# Nanobody substitutions against a DUF2508 family protein

The surface this nanobody covers is a mostly helical face of a DUF2508 family protein from Eubacteriales, where aromatic and aliphatic side chains lie among charged ones. All structures and binding effects here are computed predictions, so they may be mistaken.

Target, possibly one domain of the protein: MHLPLEGIAGTVSKIYHQILNVPYPQTEDEKLISSIKAAHSDWQRAEAMFHEVIDPDLIDYTIYDVLARKAKYTYLLKLAKSKGLDLDHKETASHG

Starting nanobody: EVQLVESGGGLVQAGGSLRLSCVASGITISEFRNAWYRQPPGNERDWVATIAFDLTAYADSVKGRFTVSRDNAKNTLYLQMNSLEPEDTATYYCWDKVNDIWGQGTLVTVSS

Structure prediction before any mutation:
Amino acid sequence: MHLPLEGIAGTVSKIYHQILNVPYPQTEDEKLISSIKAAHSDWQRAEAMFHEVIDPDLIDYTIYDVLARKAKYTYLLKLAKSKGLDLDHKETASHG
Amino acid sequence: EVQLVESGGGLVQAGGSLRLSCVASGITISEFRNAWYRQPPGNERDWVATIAFDLTAYADSVKGRFTVSRDNAKNTLYLQMNSLEPEDTATYYCWDKVNDIWGQGTLVTVSS
């Protein structure tokens, strides 16, 4: 019996790591999705800082930080869409 | 000559609206940071609103009532003021951070 070795091995490996309570390695697509979620959270945090900062010497820093975090998120989201990934998580919709 | 010129001030009844304009000449209004400040009669100049790229921020006293915007093609900064209150009475100034220049101000008076 020949089953797709990659598919069977991947499923068994996930179960194995869950049972033994060890980290399971992520696929490249899973890494990308995790990076998008992190970038979105970082962008939200940067915007909160911009609205909360009172030190005039830090205002400009917070503006550039927001721009940088937004650019990273936008790039990763664009990359995921170009790969055909289904991004149906509501966190990505909360900014748009 | 390098200057910012505010306009659109005047007398308005409480609950009314005004739109202030700040036209730059001799310079290009930057996309970085522009702001509106106001000085109530007999008081110090207070921050009102900031715009930088697509970011905006507002003083708590004006949130939800005032909107700052920028039209780079017209080299103009705007402040839309809705639901005006007598406490909004002040001279309003625009500011450009990059060139560190202020306008001469436009007076807004809100009557009860």
């Amino acid at each position: 019996m020949h089953l797709p070795l990659e598919g069977i091995a991947g499923t068994v490996s996930k179960i194995y790591h869950q049972i033994l309570n060890v980290p399971y390695p992520q696929t490249e697509d899973e890494k990308l999705i995790s990076s998008i979620k992190a970038a979105h959270s970082d962008w939200q945090r940067a915007e909160a800082m911009f609205h909360e900062v009172i030190d005039p010497d830090l205002i400009d820093y917070t503006i550039y930080d927001v721009l940088a975090r937004k650019a990273k998120y936008t790039y990763l989201l664009k990359l995921a869409k170009s790969k055909g990934l289904d991004l149906d998580h509501k966190e990505t919709a909360s900014h748009g | 000559e390098v200057q910012l010129v505010e306009s659109g001030g005047g007398l308005v009844q409480a609950g009314g609206s005004l739109r202030l304009s700040c036209v730059a000449s001799g310079i290009t209004i930057s996309e970085f940071r522009n702001a509106w400040y106001r000085q109530p009669p007999g008081n110090e100049r207070d921050w009102v609103a900031t715009i930088a790229f697509d970011l905006t921020a507002y003083a708590d006293s004006v949130k939800g009532r005032f909107t700052v915007s920028r039209d780079n093609a017209k080299n103009t900064l705007y402040l839309q003021m809705n639901s005006l209150e007598p406490e909004d009475t002040a001279t309003y100034y625009c500011w450009d951070k990059v060139n560190d220049i202020w306008g001469q101000g436009t007076l807004v008076t809100v009557s009860s």

Numbering is sequential along each chain, with no antibody scheme. Substitutions are always in the nanobody, and each step is compared with the working design, initially the starting sequence.

## The loops around target D60 and I63

Step 1 combines F32Y in CDR1 with K97R in CDR3, and predicted binding is essentially unchanged. Like F32, Y32 lies against target D60, I63 and Y64, and it adds a hydrogen bond to D60. R97 preserves the salt bridge to D60, while binder R33 gains a hydrogen bond to the target's P56 backbone. The extra bonds bring no clear benefit, and neither substitution is kept.

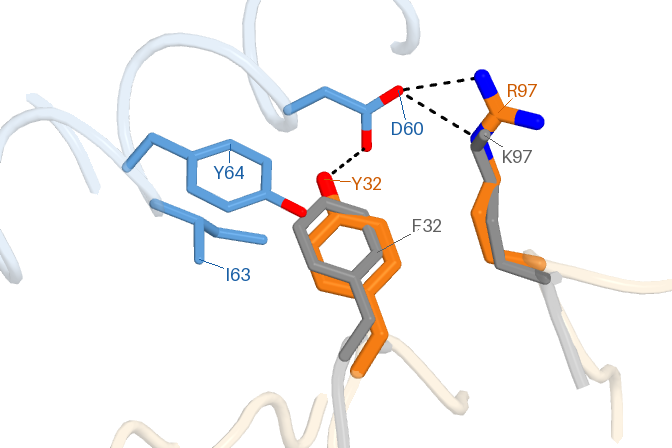
F32Y and K97R beside target D60, I63 and Y64, with old side chains gray, new ones orange and target residues blue. The close-ups each come from a single predicted structure, whose polar contacts are dashed; the text goes by what most predictions agree on, which may be fewer bonds.

Step 2, R33Y with A52L in CDR2, is predicted to be very harmful. R33 touches target I59 and I63 and forms a salt bridge with D60, while A52 meets I63. The variant cannot be placed reliably. Lost charge pairing or crowding could be responsible, and the pair is dropped.

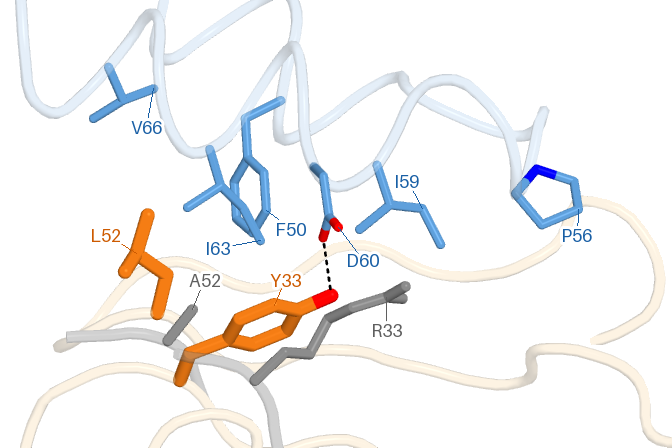
R33Y and A52L near target I59, D60 and I63.

Step 3 makes L55K in CDR2, and predicted binding is sharply reduced. L55 rests on target F50, I63 and V66, whereas the lysine variant has no dependable placement. A charge probably suits that greasy patch poorly in this orientation, so leucine stays.

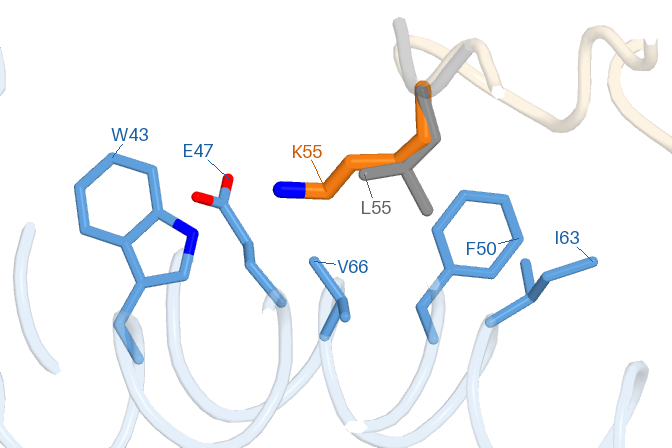
L55K laid onto the earlier pose, near target F50, I63 and V66.

With A52V in step 4, the nanobody is far less likely to bind, by the model. Alanine's contact with target I63 gives way to an uncertain complex. There may be little room for a branched side chain in this arrangement, and alanine remains.

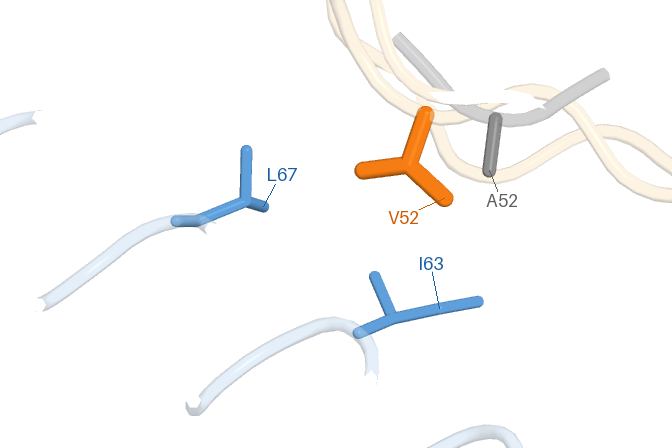
A52V beside target I63 and L67.

Step 5 pairs F32L with F53Y in CDR2, and predicted binding is reduced. The original rings share target I63, with F32 also reaching D60 and Y64, and F53 reaching L67. Without a trustworthy structure of the variant, neither substitution can be singled out. Both are discarded.

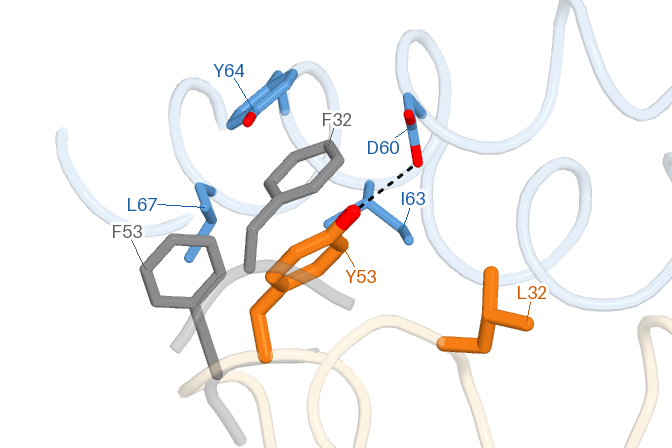
F32L and F53Y near target D60, I63, Y64 and L67.

## CDR2 and its neighbors, from target F50 to L67

In step 6, F53L plus L55P is predicted to be strongly harmful. These positions cover target F50, I63, V66 and L67, and their replacements yield no clear docking. Leucine offers less surface than a ring and proline restricts the backbone, so either could unsettle the loop. The working design stands.

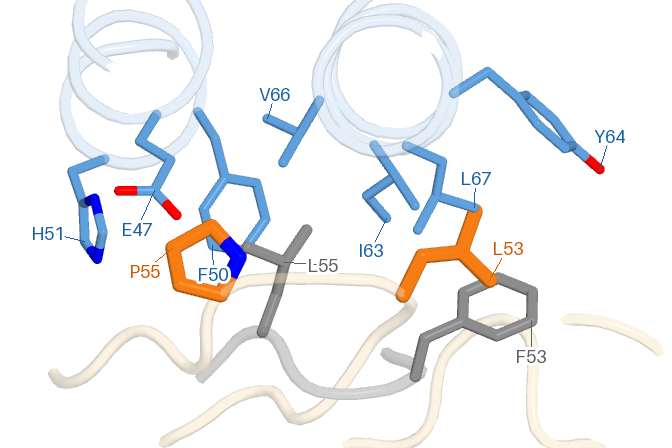
F53L and L55P laid onto the earlier pose, near target F50, I63, V66 and L67.

Step 7 introduces T56E and A57K in CDR2, and predicted binding is improved. T56's backbone hydrogen bond to target H51 is lost, with E56 only grazing F50 and H51. K57 retains alanine's contact with F50 and adds hydrogen bonds to the backbone of target F50 and V53. Lysine's long reach and amino group suit exposed carbonyls, which may explain the gain, though E56 could contribute. Both enter the working design.

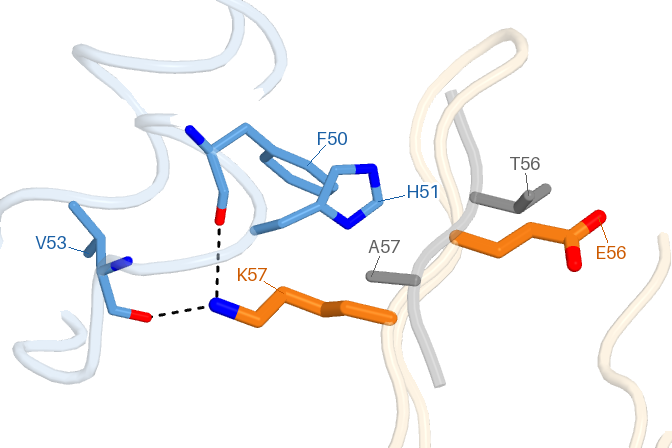
T56E and A57K beside target F50, H51 and V53.

Step 8 tries F53Y with L55V, leaving the nanobody much less likely to bind, by the model. In the working design, F53 meets target I63 and L67, and L55 now meets E47, F50 and V66. The variant's position is unresolved. Valine may be too short for its patch, but it is not tested alone, and the pair is dropped.

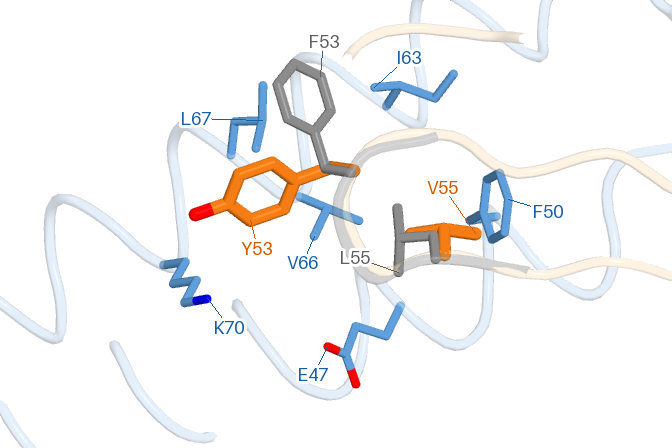
F53Y and L55V laid onto the earlier pose, near target F50, I63, V66 and L67.

For F32Q with F53G in step 9, predicted binding falls steeply. Both rings flanking target I63 disappear, and no convincing complex emerges. Glycine leaves nothing to cover target L67 and loosens the loop, a plausible but unproven cause. Neither is retained.

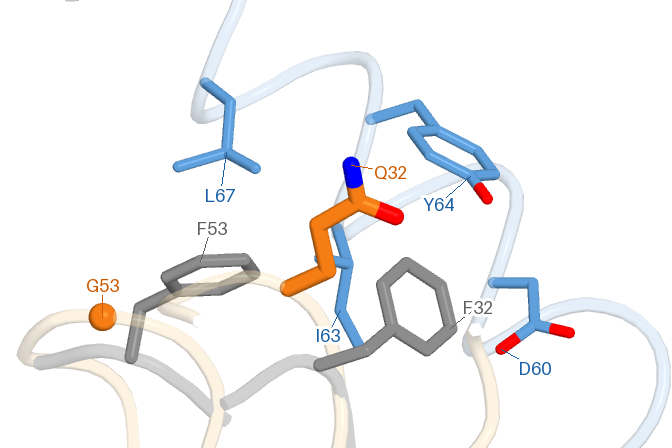
F32Q and F53G near target I63, Y64 and L67.

Step 10, F32E with F53Y, is predicted to be helpful. E32 gives up phenylalanine's contacts with target D60 and I63, but still touches Y64 and now hydrogen-bonds to it. Y53 keeps a ring on target I63 and L67, and binder L55 regains I63. Since F53Y also appears in two losing pairs, its partner seems to matter: a carboxylate is a good acceptor for the target's tyrosine hydroxyl. Both substitutions carry forward.

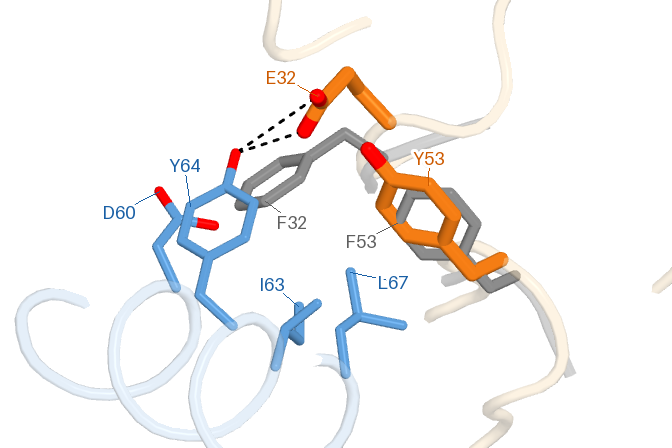
F32E and F53Y beside target I63, Y64 and L67.

Y53M, in step 11, greatly reduces predicted binding. Tyrosine covers target I63 and L67, while the methionine variant finds no reliable fit. Together with the leucine and glycine variants, this suggests that the site prefers a flat, rigid ring. Tyrosine stays.

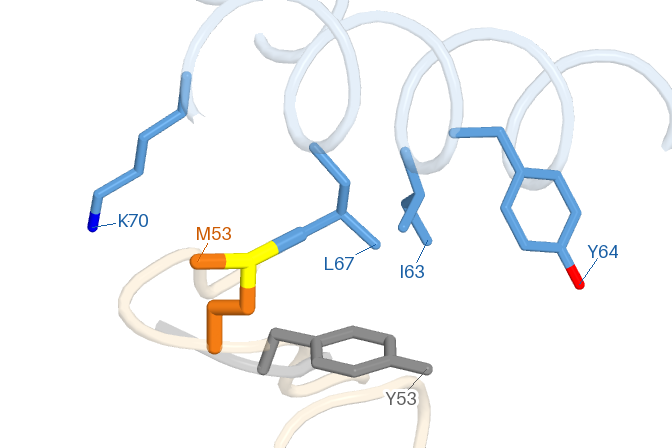
Y53M near target I63 and L67.

Step 12 combines A52Y and L55K and is predicted to be harmless, with no real gain. The nanobody docks differently, however. Y52 extends alanine's I63 contact to target I59 and D60, hydrogen-bonding to the latter. K55 leaves target F50, I63 and V66 for a salt bridge with D60. The new orientation probably explains why bulk and charge are tolerated here, unlike in steps 3 and 4. The working design is unchanged.

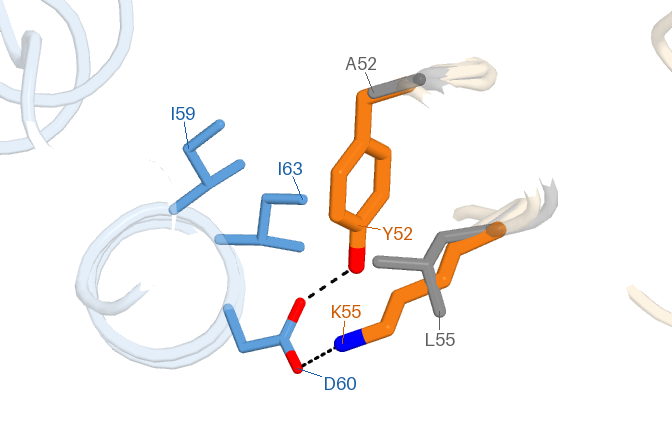
A52Y and L55K near target I59, D60 and I63, with the old binder laid onto the new pose.

With L55F and K57R in step 13, the design is far less likely to bind, by the model. L55's hydrophobic contacts and K57's bonds to the target's F50 and V53 backbone have no dependable counterpart in the variant. Either larger side chain might crowd target F50, and both are rejected.

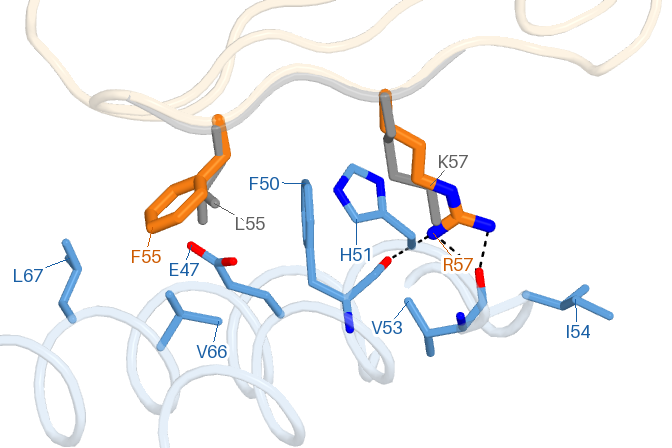
L55F and K57R near target F50, V53 and V66.

Step 14 pairs D54Q in CDR2 with L55F, and predicted binding is severely reduced. Glutamine cannot reproduce D54's salt bridge with target K70, and phenylalanine needs more room than leucine over F50, I63 and V66. The docking is uncertain, but L55F's presence in both this step and step 13 makes it the likelier culprit. Neither is kept.

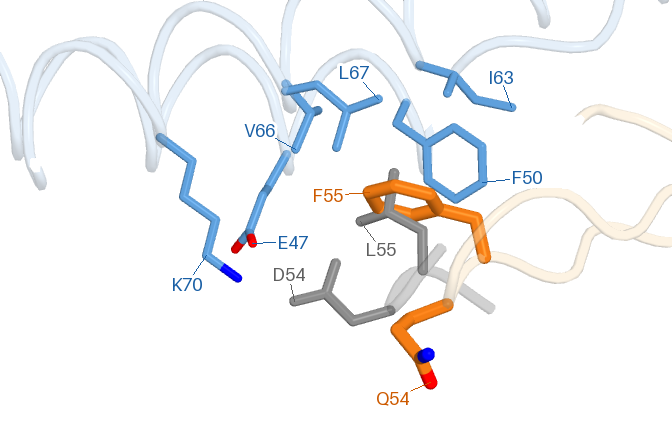
D54Q and L55F near target F50, V66 and K70.

Step 15 tests L55P alone, which is predicted to be very harmful. Leucine's cover of target F50, I63 and V66 gives way to an ill-defined complex, probably because proline is short and constrains the loop. This substitution could account for step 6 by itself, and it is discarded.

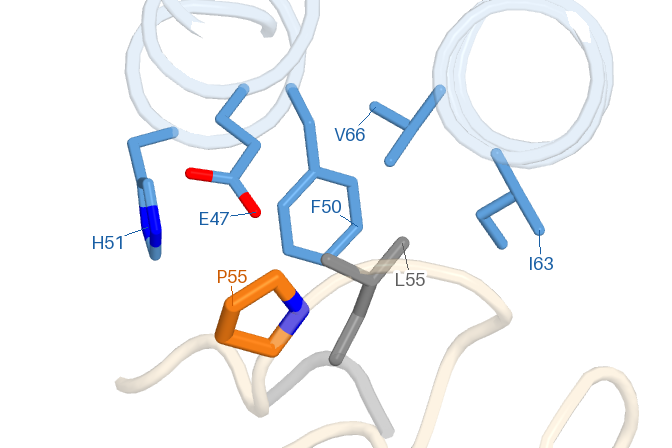
L55P laid onto the earlier pose, near target F50, I63 and V66.

Step 16 makes Y53F and K57A, and the nanobody is less likely to bind, by the model. F53 holds target I63 and L67 and adds Y64. A57 still touches target F50 but loses both backbone hydrogen bonds. That loss is the more apparent explanation, although the two reversions are not separated. Y53 and K57 remain.

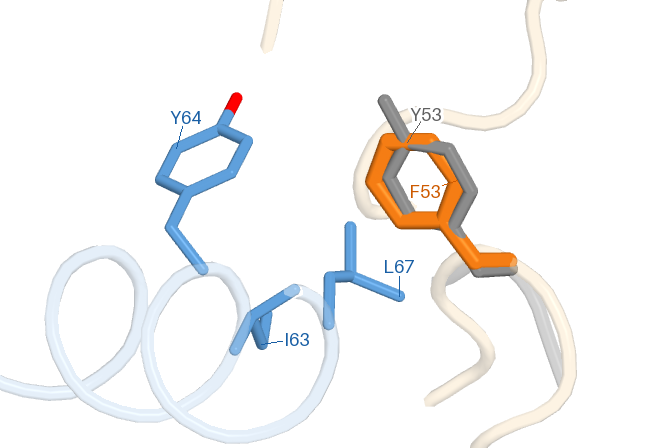
Y53F beside target I63, Y64 and L67.

## The rim at target K70, and CDR3

In step 17, D54Y improves predicted binding. Aspartate's salt bridge to target K70 is traded for a ring that lies against W43, E47, V66 and K70, with hydrogen bonds to W43 and E47. Covering more surface while satisfying polar groups apparently outweighs one charge pair. Y54 joins the working design.

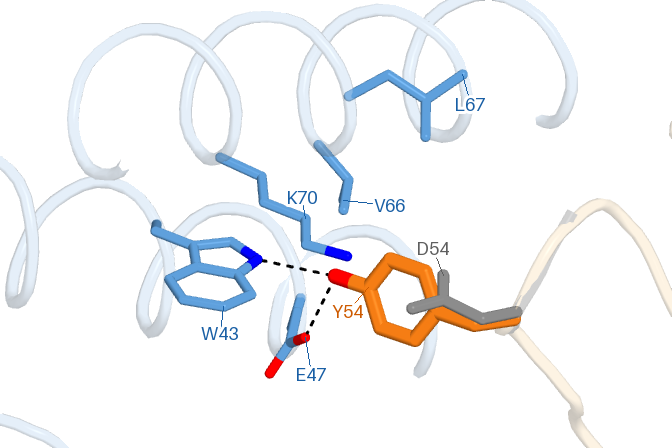
D54Y among target W43, E47, V66 and K70.

Step 18, N99R in CDR3, leaves predicted binding about the same. Neither asparagine nor arginine makes a lasting contact with the target, so the added charge seems to have no partner. N99 stays.

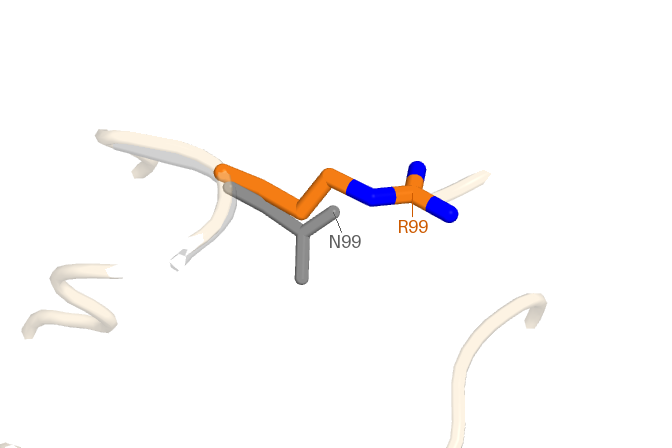
N99R, with no target residue close enough to be drawn.

## The whole interface

The best design overall comes from step 17 and carries F32E, F53Y, D54Y, T56E and A57K. Its interface is modelled with confidence, and its predicted binding is greatly improved over the start.

Final nanobody: EVQLVESGGGLVQAGGSLRLSCVASGITISEERNAWYRQPPGNERDWVATIAYYLEKYADSVKGRFTVSRDNAKNTLYLQMNSLEPEDTATYYCWDKVNDIWGQGTLVTVSS

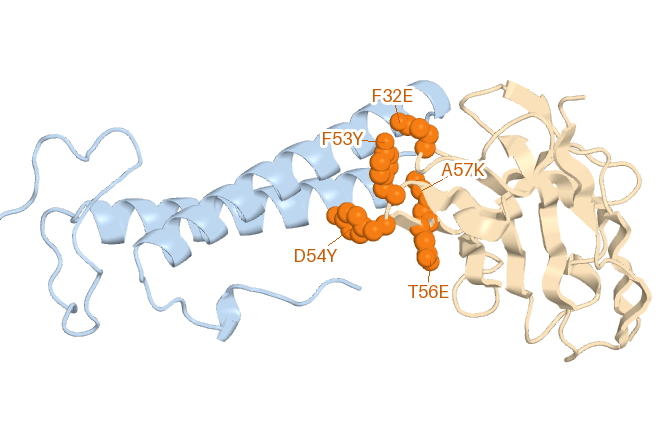
The final complex, with the target pale blue, the binder pale orange and side chains that differ from the start as orange spheres.

The predictions favor a closely fitted hydrophobic center over target F50, I63, V66 and L67, built from a small residue at binder position 52, an aromatic ring at 53 and leucine at 55. Around it, they favor tyrosine at 54 reaching target W43 and E47, lysine at 57 bonding to the F50 and V53 backbone, and glutamate at 32 bonding to Y64. The support for those last two comes only from paired substitutions. Binder R33 and K97 supply positive partners for target D60, with arginine also tolerated at 97.

In this orientation, the predictions argue against branching at 52, losing the ring at 53, and putting charge or proline at 55. Valine or phenylalanine at 55 and tyrosine at 33 also look risky, though each is seen only alongside another substitution.